How does a binder grip a surface where greasy side chains lie among charges and amides? Covering the hydrophobic parts is useful, but any polar group buried along the way gives up water and needs a new partner. That is the problem posed by this largely helical site on a heavy metal-responsive transcriptional regulator from Cyanophyceae.

The target sequence: MKIGELSSKSQVPIKTIRYYEEIGLLPVPERTEGHFRLFPSETIERLLFIKRLQMLGLSLQEVKECLAVFDRGELPCAELRVKLERHIKATDLQIQELTALRQQLYDTLQNWDENPQPQANIICPNLQI

Our starting nanobody: QVQLQESGGGLEQAGDSLRLSCAASGLFFSLYAMGWFRQAPGKEREFVAYIDSDGGITYYTNSVKGRFTISRDNAKNTVYLQMNSLKPEDTAVYYCARLKRGGYPVEEEDYDYWGQGTQVTVSS

Predicted structure:
């Protein structure tokens, strides 16, 4: 199919399809006698695969690595699993840091004095350094 | 909430170099791709450069290829734009922006957080 039909059926903008071709996310298409790009119908599923992995937070480089496995005639599932496990671990670390911060904020407000007395050289008597 | 703040803009001569920085506040910076856009006086804002969340893929608009380099330091939550061989047509306000998860890198509407911009002026 031509790039305009591919864009319409996939809901991916033409500029993005050309960008994905340039960075190697799409295979080089066959050309018509008039030099138009012809994309196989399988390209729609490839664009959906790219979108799905980006929605999970994978970089385009990571997506490209998975597609390279597929393009060699292998299933990319093991490669994809490794990348997903890395992203889970990175996300877990960020959640742990947020959870610790939330606990520190809660502890700082524990026994907060609503009527603090001024103290020399202290900006907020309720807040310890 | 994510806040983006550009710095490093200024007045330069044609042929000079300039490095822009974009400091991101907040968590999860390393999970998101980033872009640079620019807006010249009287023109629409245009895409300049893109970098993956891990830095694995970069992409540039044609007018800056070979002259500009986008990079990132995830430990410092910072994105950079190194601008070499500056030309008068590079004069613009430069914006850094964060791409939505699943967003298309060259599509302005797919960026959900924007800096306030930094002015770059290149005189002949």
């Amino acid at each position: 199919m031509k790039i305009g039909e591919l864009s319409s059926k996939s809901q991916v903008p033409i500029k993005t399809i050309r960008y994905y071709e340039e960075i190697g996310l799409l295979p080089v298409p066959e050309r018509t006698e008039g030099h138009f790009r012809l994309f196989p119908s399988e390209t729609i599923e490839r664009l959906l695969f790219i979108k799905r992995l980006q929605m999970l937070g994978l970089s385009l480089q990571e997506v490209k690595e998975c597609l390279a496995v597929f393009d060699r005639g292998e299933l990319p599932c093991a490669e994809l699993r490794v990348k997903l496990e890395r992203h889970i671990k990175a996300t877990d670390l960020q959640i742990q840091e947020l959870t610790a911060l939330r606990q520190q904020l809660y502890d700082t407000l524990q026994n907060w004095d609503e009527n603090p007395q001024p103290q020399a050289n202290i900006i907020c008597p309720n807040l310890q350094i | 909430q994510v806040q983006l703040q550009e710095s490093g803009g200024g007045l330069e001569q044609a042929g000079d170099s300039l490095r822009l920085s974009c400091a991101a506040s907040g968590l999860f910076f390393s999970l998101y791709a980033m872009g640079w856009f620019r807006q010249a006086p009287g023109k629409e804002r245009e895409f300049v450069a893109y970098i993956d969340s891990d830095g694995g893929i970069t992409y540039y608009t044609n007018s800056v290829k070979g002259r500009f380099t986008i990079s990132r330091d995830n430990a410092k939550n910072t994105v950079y734009l190194q601008m070499n061989s500056l030309k008068p047509e590079d004069t613009a306000v430069y914006y850094c922006a964060r791409l939505k998860r699943g967003g298309y890198p060259v599509e302005e509407e797919d960026y959900d957080y924007w800096g306030q911009g930094t002015q770059v002026t290149v005189s002949s």

All the structures and binding effects here are computed predictions, and nothing has been measured. Numbering is sequential along each chain, with no antibody scheme. Changes are always in the binder, and each round builds on, and is compared with, the best design so far.

We begin with L27F+D52I, and predicted affinity decreases sharply. Binder L27, in CDR1, lies against target L98. D52, in CDR2, rests on target S59 and L60 and hydrogen-bonds to the backbone of L60 and Q61. Isoleucine cannot make those bonds, a plausible cost, though the variant has no reliable pose to inspect.

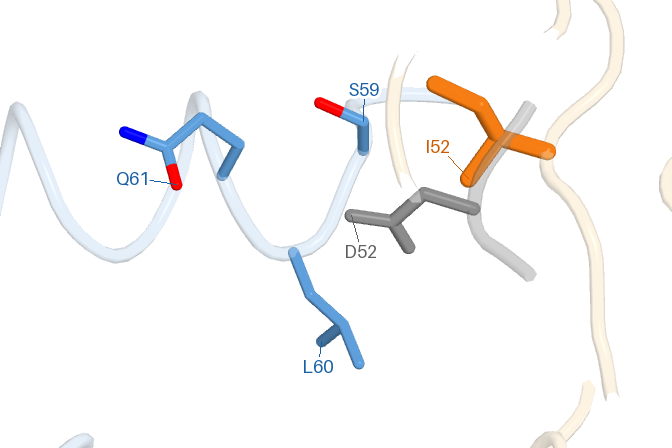
D52I beside target S59, L60 and Q61, with the old side chain gray, the new one orange and target residues blue. Each close-up shows one of several predicted models, with close polar atoms joined by dashes; only those that persist from model to model count as bonds in the text.

G56S+Y104L is expected to be a weaker binder. G56 only grazes target Q61, whereas Y104, in CDR3, spreads over target V12, P13, T16 and K51. Leucine may cover that patch less well, but the new placement is uncertain.

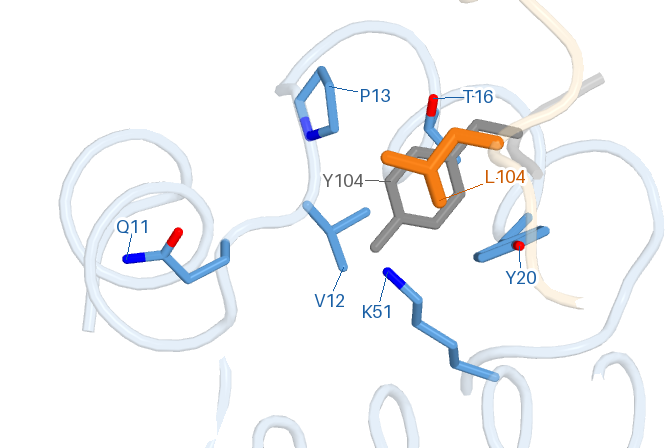
Y104L with target V12, P13, T16 and K51.

With D52V+I57L, predicted affinity falls steeply. Valine again removes the group that bonds to the target backbone, while leucine moves the branch point of a side chain nestled against target I23, L60 and Q61. With no trustworthy pose, either could be responsible.

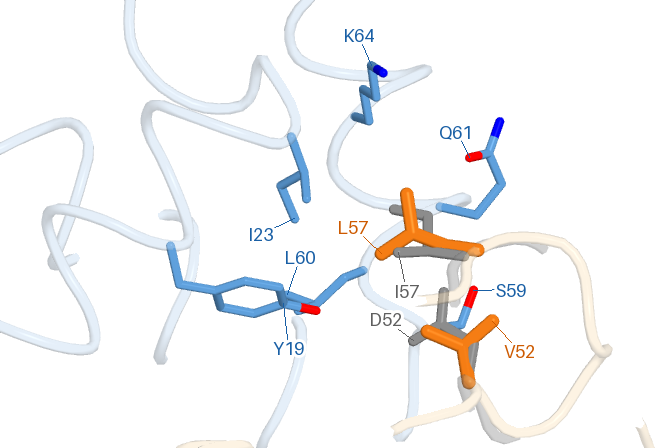
D52V+I57L near target I23, S59, L60 and Q61.

Next is I57F+E107T, and predicted affinity decreases. A rigid ring may crowd the space that I57 fills, and threonine shortens a CDR3 residue that leans on target P13. No dependable structure emerges to separate these possibilities.

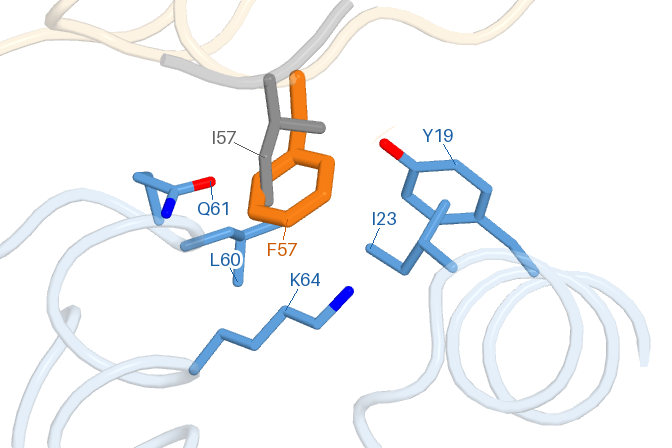
I57F with target I23, L60 and Q61.

I57L+Y59W+G103R is expected to be a much weaker binder. Besides reshaping position 57, it removes the tyrosine that touches target Y19 and hydrogen-bonds to E22, and puts a long cation where glycine brushes target Q54. The added bulk may not fit, but the pose is unresolved.

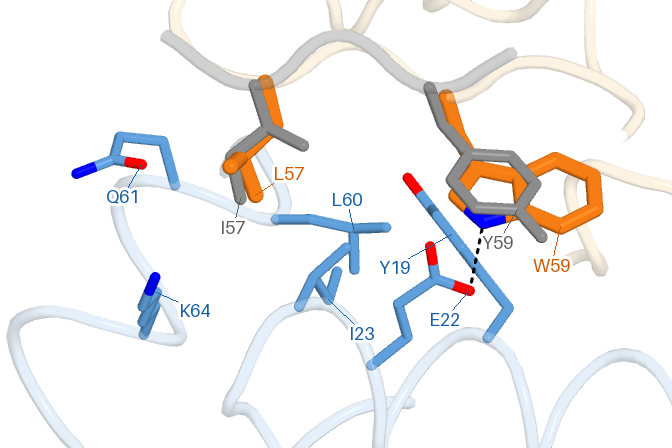
I57L+Y59W beside target Y19, E22, I23 and L60.

L27F+P105V leaves predicted affinity essentially unchanged. Valine sits against target Y19 as proline did, and F27 finds no lasting partner. We keep the starting design, but this tolerance of F27 suggests that D52I was the larger problem in the first round.

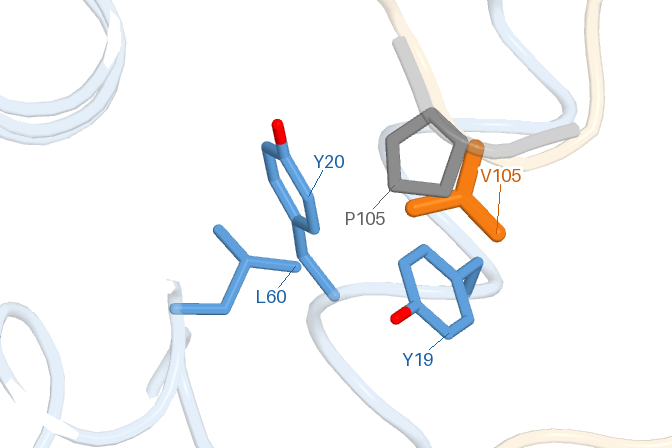
P105V with target Y19, Y20 and L60.

For F28E+L31R, both in CDR1, predicted affinity increases. L31 scarcely reached target G57, H87 and T91, whereas arginine hydrogen-bonds to T91 and Q94. E28 keeps the contact with target Q94, although neither it nor binder L27 now touches L98. Polar partners seem to suit this helix face well enough to offset the lost hydrophobic contact. Both changes carry forward.

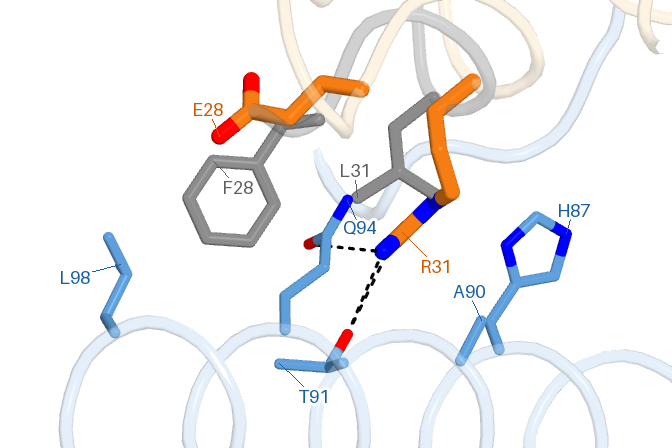
F28E+L31R with target H87, T91, Q94 and L98.

E28D+I57R brings a large decrease in predicted affinity. Aspartate shortens the reach toward target Q94, and arginine brings charge to the hydrophobic target residues I23 and L60. Burying that charge could be costly, though we have no credible pose to show it.

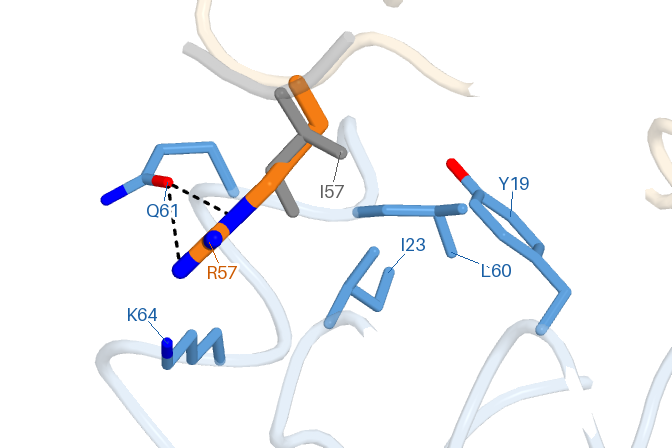
I57R with target I23, L60 and Q61.

R101H+V106F, in CDR3, is expected to be a stronger binder. Histidine preserves arginine's contacts with target M55 and G57. Valine touched only target K15, while phenylalanine also covers T16 and Y19, and binder G102 gains a backbone-to-backbone hydrogen bond with target Q54. Broader coverage and a better-seated loop may both contribute. This becomes the best design so far.

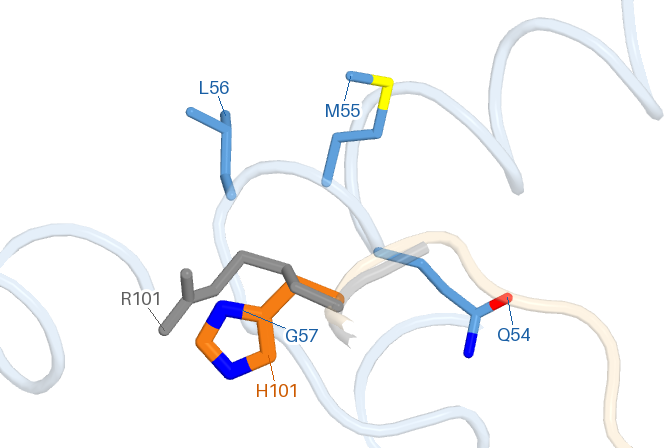
R101H beside target Q54, M55 and G57.

With L27A+Y59I+F106Q, predicted affinity increases. Position 27 remains marginal, skimming target Q94. I59 gives up tyrosine's bond to target E22 but touches I23 as well as Y19. Q106 keeps the ring's contacts and adds a hydrogen bond to target T16. Meanwhile, framework F47 meets target Y19 as binder Y50 and P105 leave it. Matching a hydrocarbon to I23 and an amide to T16 makes chemical sense, though the credit is shared. We keep all three changes.

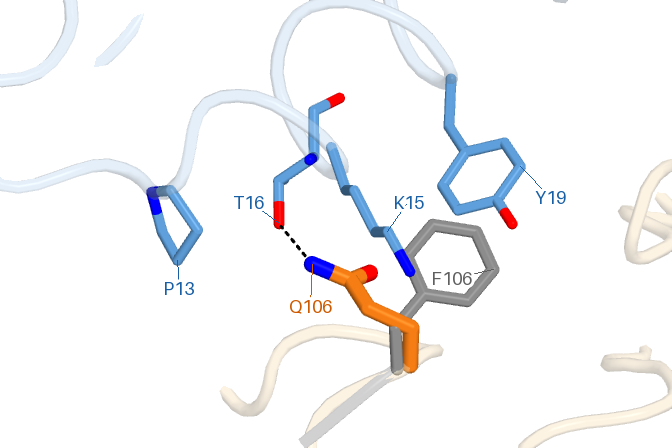
F106Q with target K15, T16 and Y19.

I57T+G102Y+Y104V is expected to bind far more weakly. It shrinks the side chains covering target I23 and L60 on one side and V12, P13 and T16 on the other. It also adds a ring at G102, whose backbone bonds to target K51 and Q54. Lost coverage and crowding are both plausible, as no convincing pose is found.

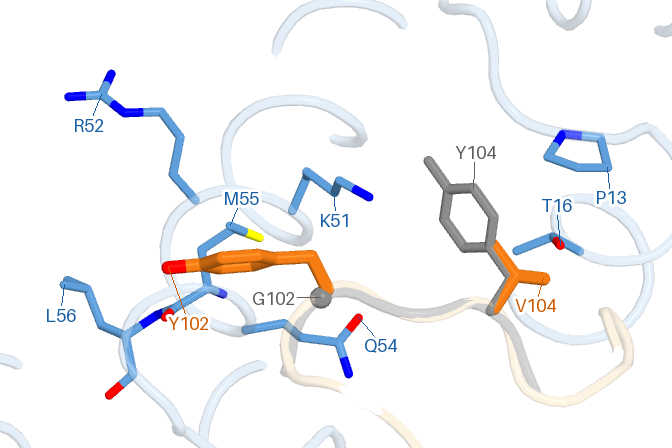
G102Y+Y104V laid onto the earlier design's pose, near target P13, T16, K51 and Q54.

Predicted affinity drops sharply with E28S+D52Q+D54S. Serine shortens the residue touching target Q94. Binder D54 bonds to target S59 but sits near the like charge of E62, so neutralizing it could relieve repulsion. Any such benefit is outweighed, perhaps because the longer, neutral Q52 cannot reproduce aspartate's backbone bonds. The geometry remains uncertain.

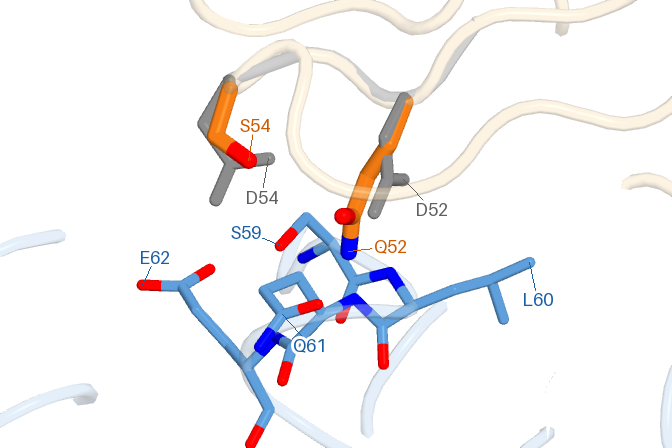
D52Q+D54S laid onto the earlier design's pose, near target S59, L60, Q61 and E62.

D52S+Y104E is expected to be a weaker binder. S52 hardly reaches target S59 and L60, and the backbone bonds disappear. E104 gains a hydrogen bond to target T16 and a salt bridge with K51, but leaves V12. Binder Q106 also stops packing against target T16, and E107 leaves P13. The new polar interactions apparently cannot repay these losses.

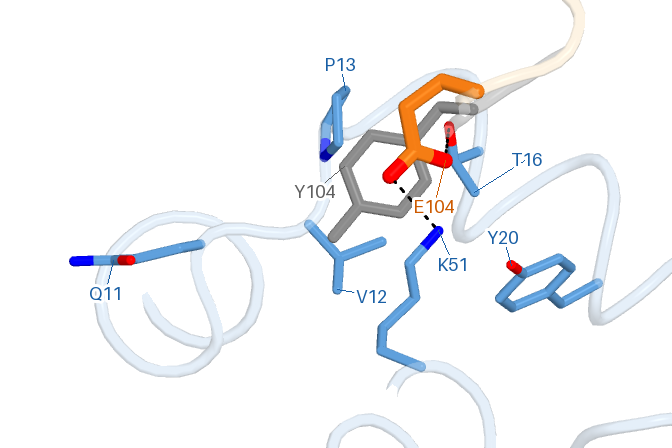
Y104E with target V12, P13, T16 and K51.

For D54E+Y104R, the decrease in predicted affinity is large. E54 loses the bond to target S59 and presses against the similarly charged E62. R104 only brushes target P13 and T16, where tyrosine lay snugly. Binder D52 also loses its hold on target L60, and F47 leaves Y19, suggesting that the disturbance spreads.

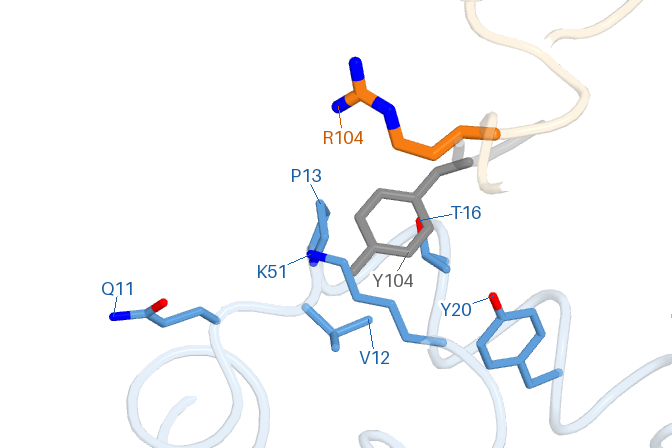
Y104R with target V12, P13, T16 and K51.

A27K+R31N+Q106Y lowers predicted affinity. Lysine reaches target E97, but the short N31 loses arginine's bonds to T91 and Q94. Y106 retains target K15 and Y19 while losing T16, hydrogen bond included. Binder F47 and I59 also slip from target Y19 and I23, respectively. This fits the idea that the bonds at positions 31 and 106 are useful.

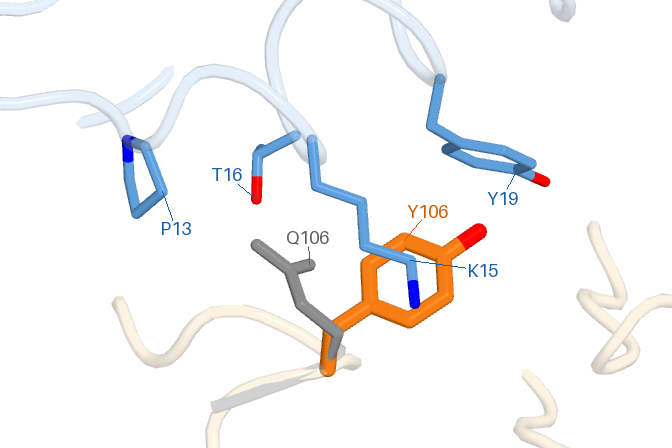
Q106Y with target K15, T16 and Y19.

I59Y+G102L is expected to be a far weaker binder, and the pose shifts. Tyrosine recovers its bond to target E22 but lacks isoleucine's contacts with Y19 and I23. L102 lies against target K51, and its backbone bonds to T16 instead of K51 and Q54. Binder R31 swaps its bond to target Q94 for one to the L56 backbone, while F47 and Y50 lose target Y19 and L60. Since earlier designs accommodated Y59, the new bulk at 102 is the likelier cause.

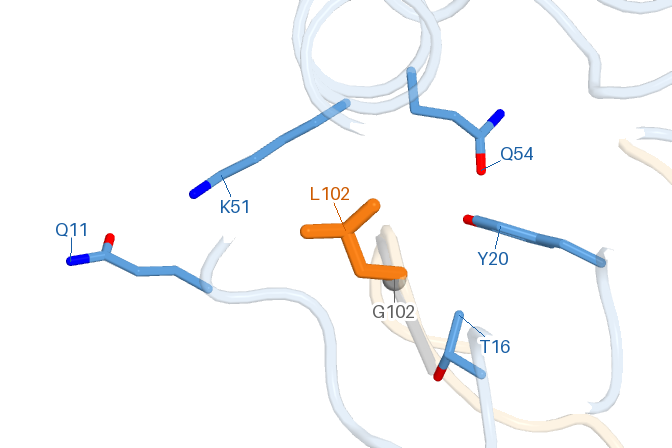
G102L near target T16, K51 and Q54, with the old binder laid onto the new pose.

With I57L+Y104N, predicted affinity decreases greatly. Leucine alters the shape presented to target I23 and L60, and a small amide replaces the ring over V12, P13 and T16. Both patches may fit less well, but no secure pose confirms it.

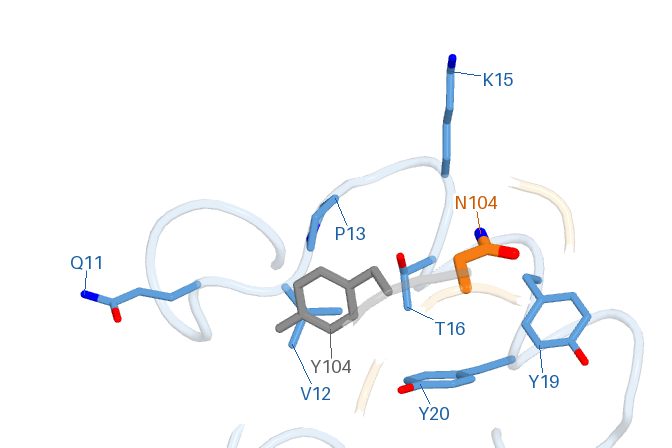
Y104N with target V12, P13 and T16.

E28L+D52L is expected to be a much weaker binder. Leucine replaces the acid beside target Q94 and the acid bonded to the backbone of L60 and Q61. The placement is unreliable, but position 28 once accommodated phenylalanine, so suspicion falls mainly on position 52.

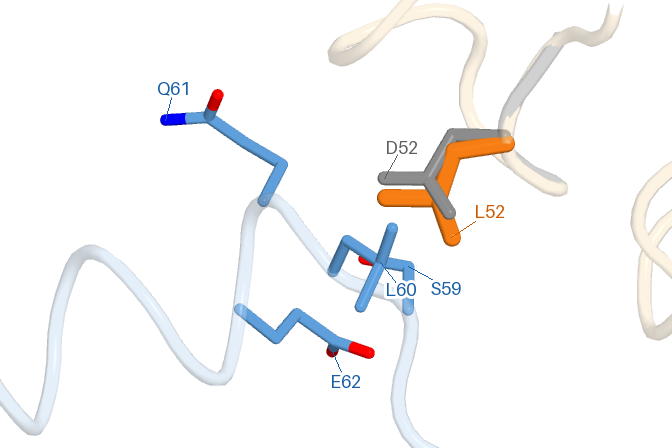
D52L laid onto the earlier design's pose, near target S59, L60 and Q61.

The best design overall is therefore the one from round ten, carrying L27A+F28E+L31R+Y59I+R101H+V106Q. It is expected to be a much stronger binder than the start, and its interface is modelled with confidence.

Its sequence: QVQLQESGGGLEQAGDSLRLSCAASGAEFSRYAMGWFRQAPGKEREFVAYIDSDGGITIYTNSVKGRFTISRDNAKNTVYLQMNSLKPEDTAVYYCARLKHGGYPQEEEDYDYWGQGTQVTVSS

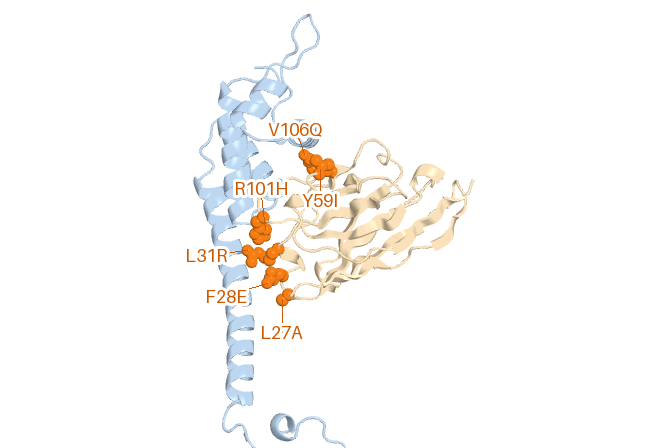
The whole final complex, with the target pale blue, the binder pale orange and side chains that differ from the start as orange spheres.

So what does this target want? Changes always came in groups, so each preference is an inference. The predictions favor a short acid at binder position 52 to bond with the backbone of target L60 and Q61, isoleucine at 57 against I23 and L60, and tyrosine at 104 across V12, P13 and T16. Every variant replacing one of these loses predicted affinity. Glycine at 102 also appears valuable, letting the loop's backbone approach target K51 and Q54.

Around that core, the predictions favor a long hydrogen-bond donor at 31 for target T91 and Q94, a branched hydrophobe at 59 for Y19 and I23, and an amide at 106 for T16. Histidine at 101 suffices against target M55, framework K65 pairs with target E22, and position 27 seems to need little. They disfavor hydrophobes at 52, bulk at 102, a longer acid at 54 near target E62, and trading the close fit at 57 or 104 for a charge.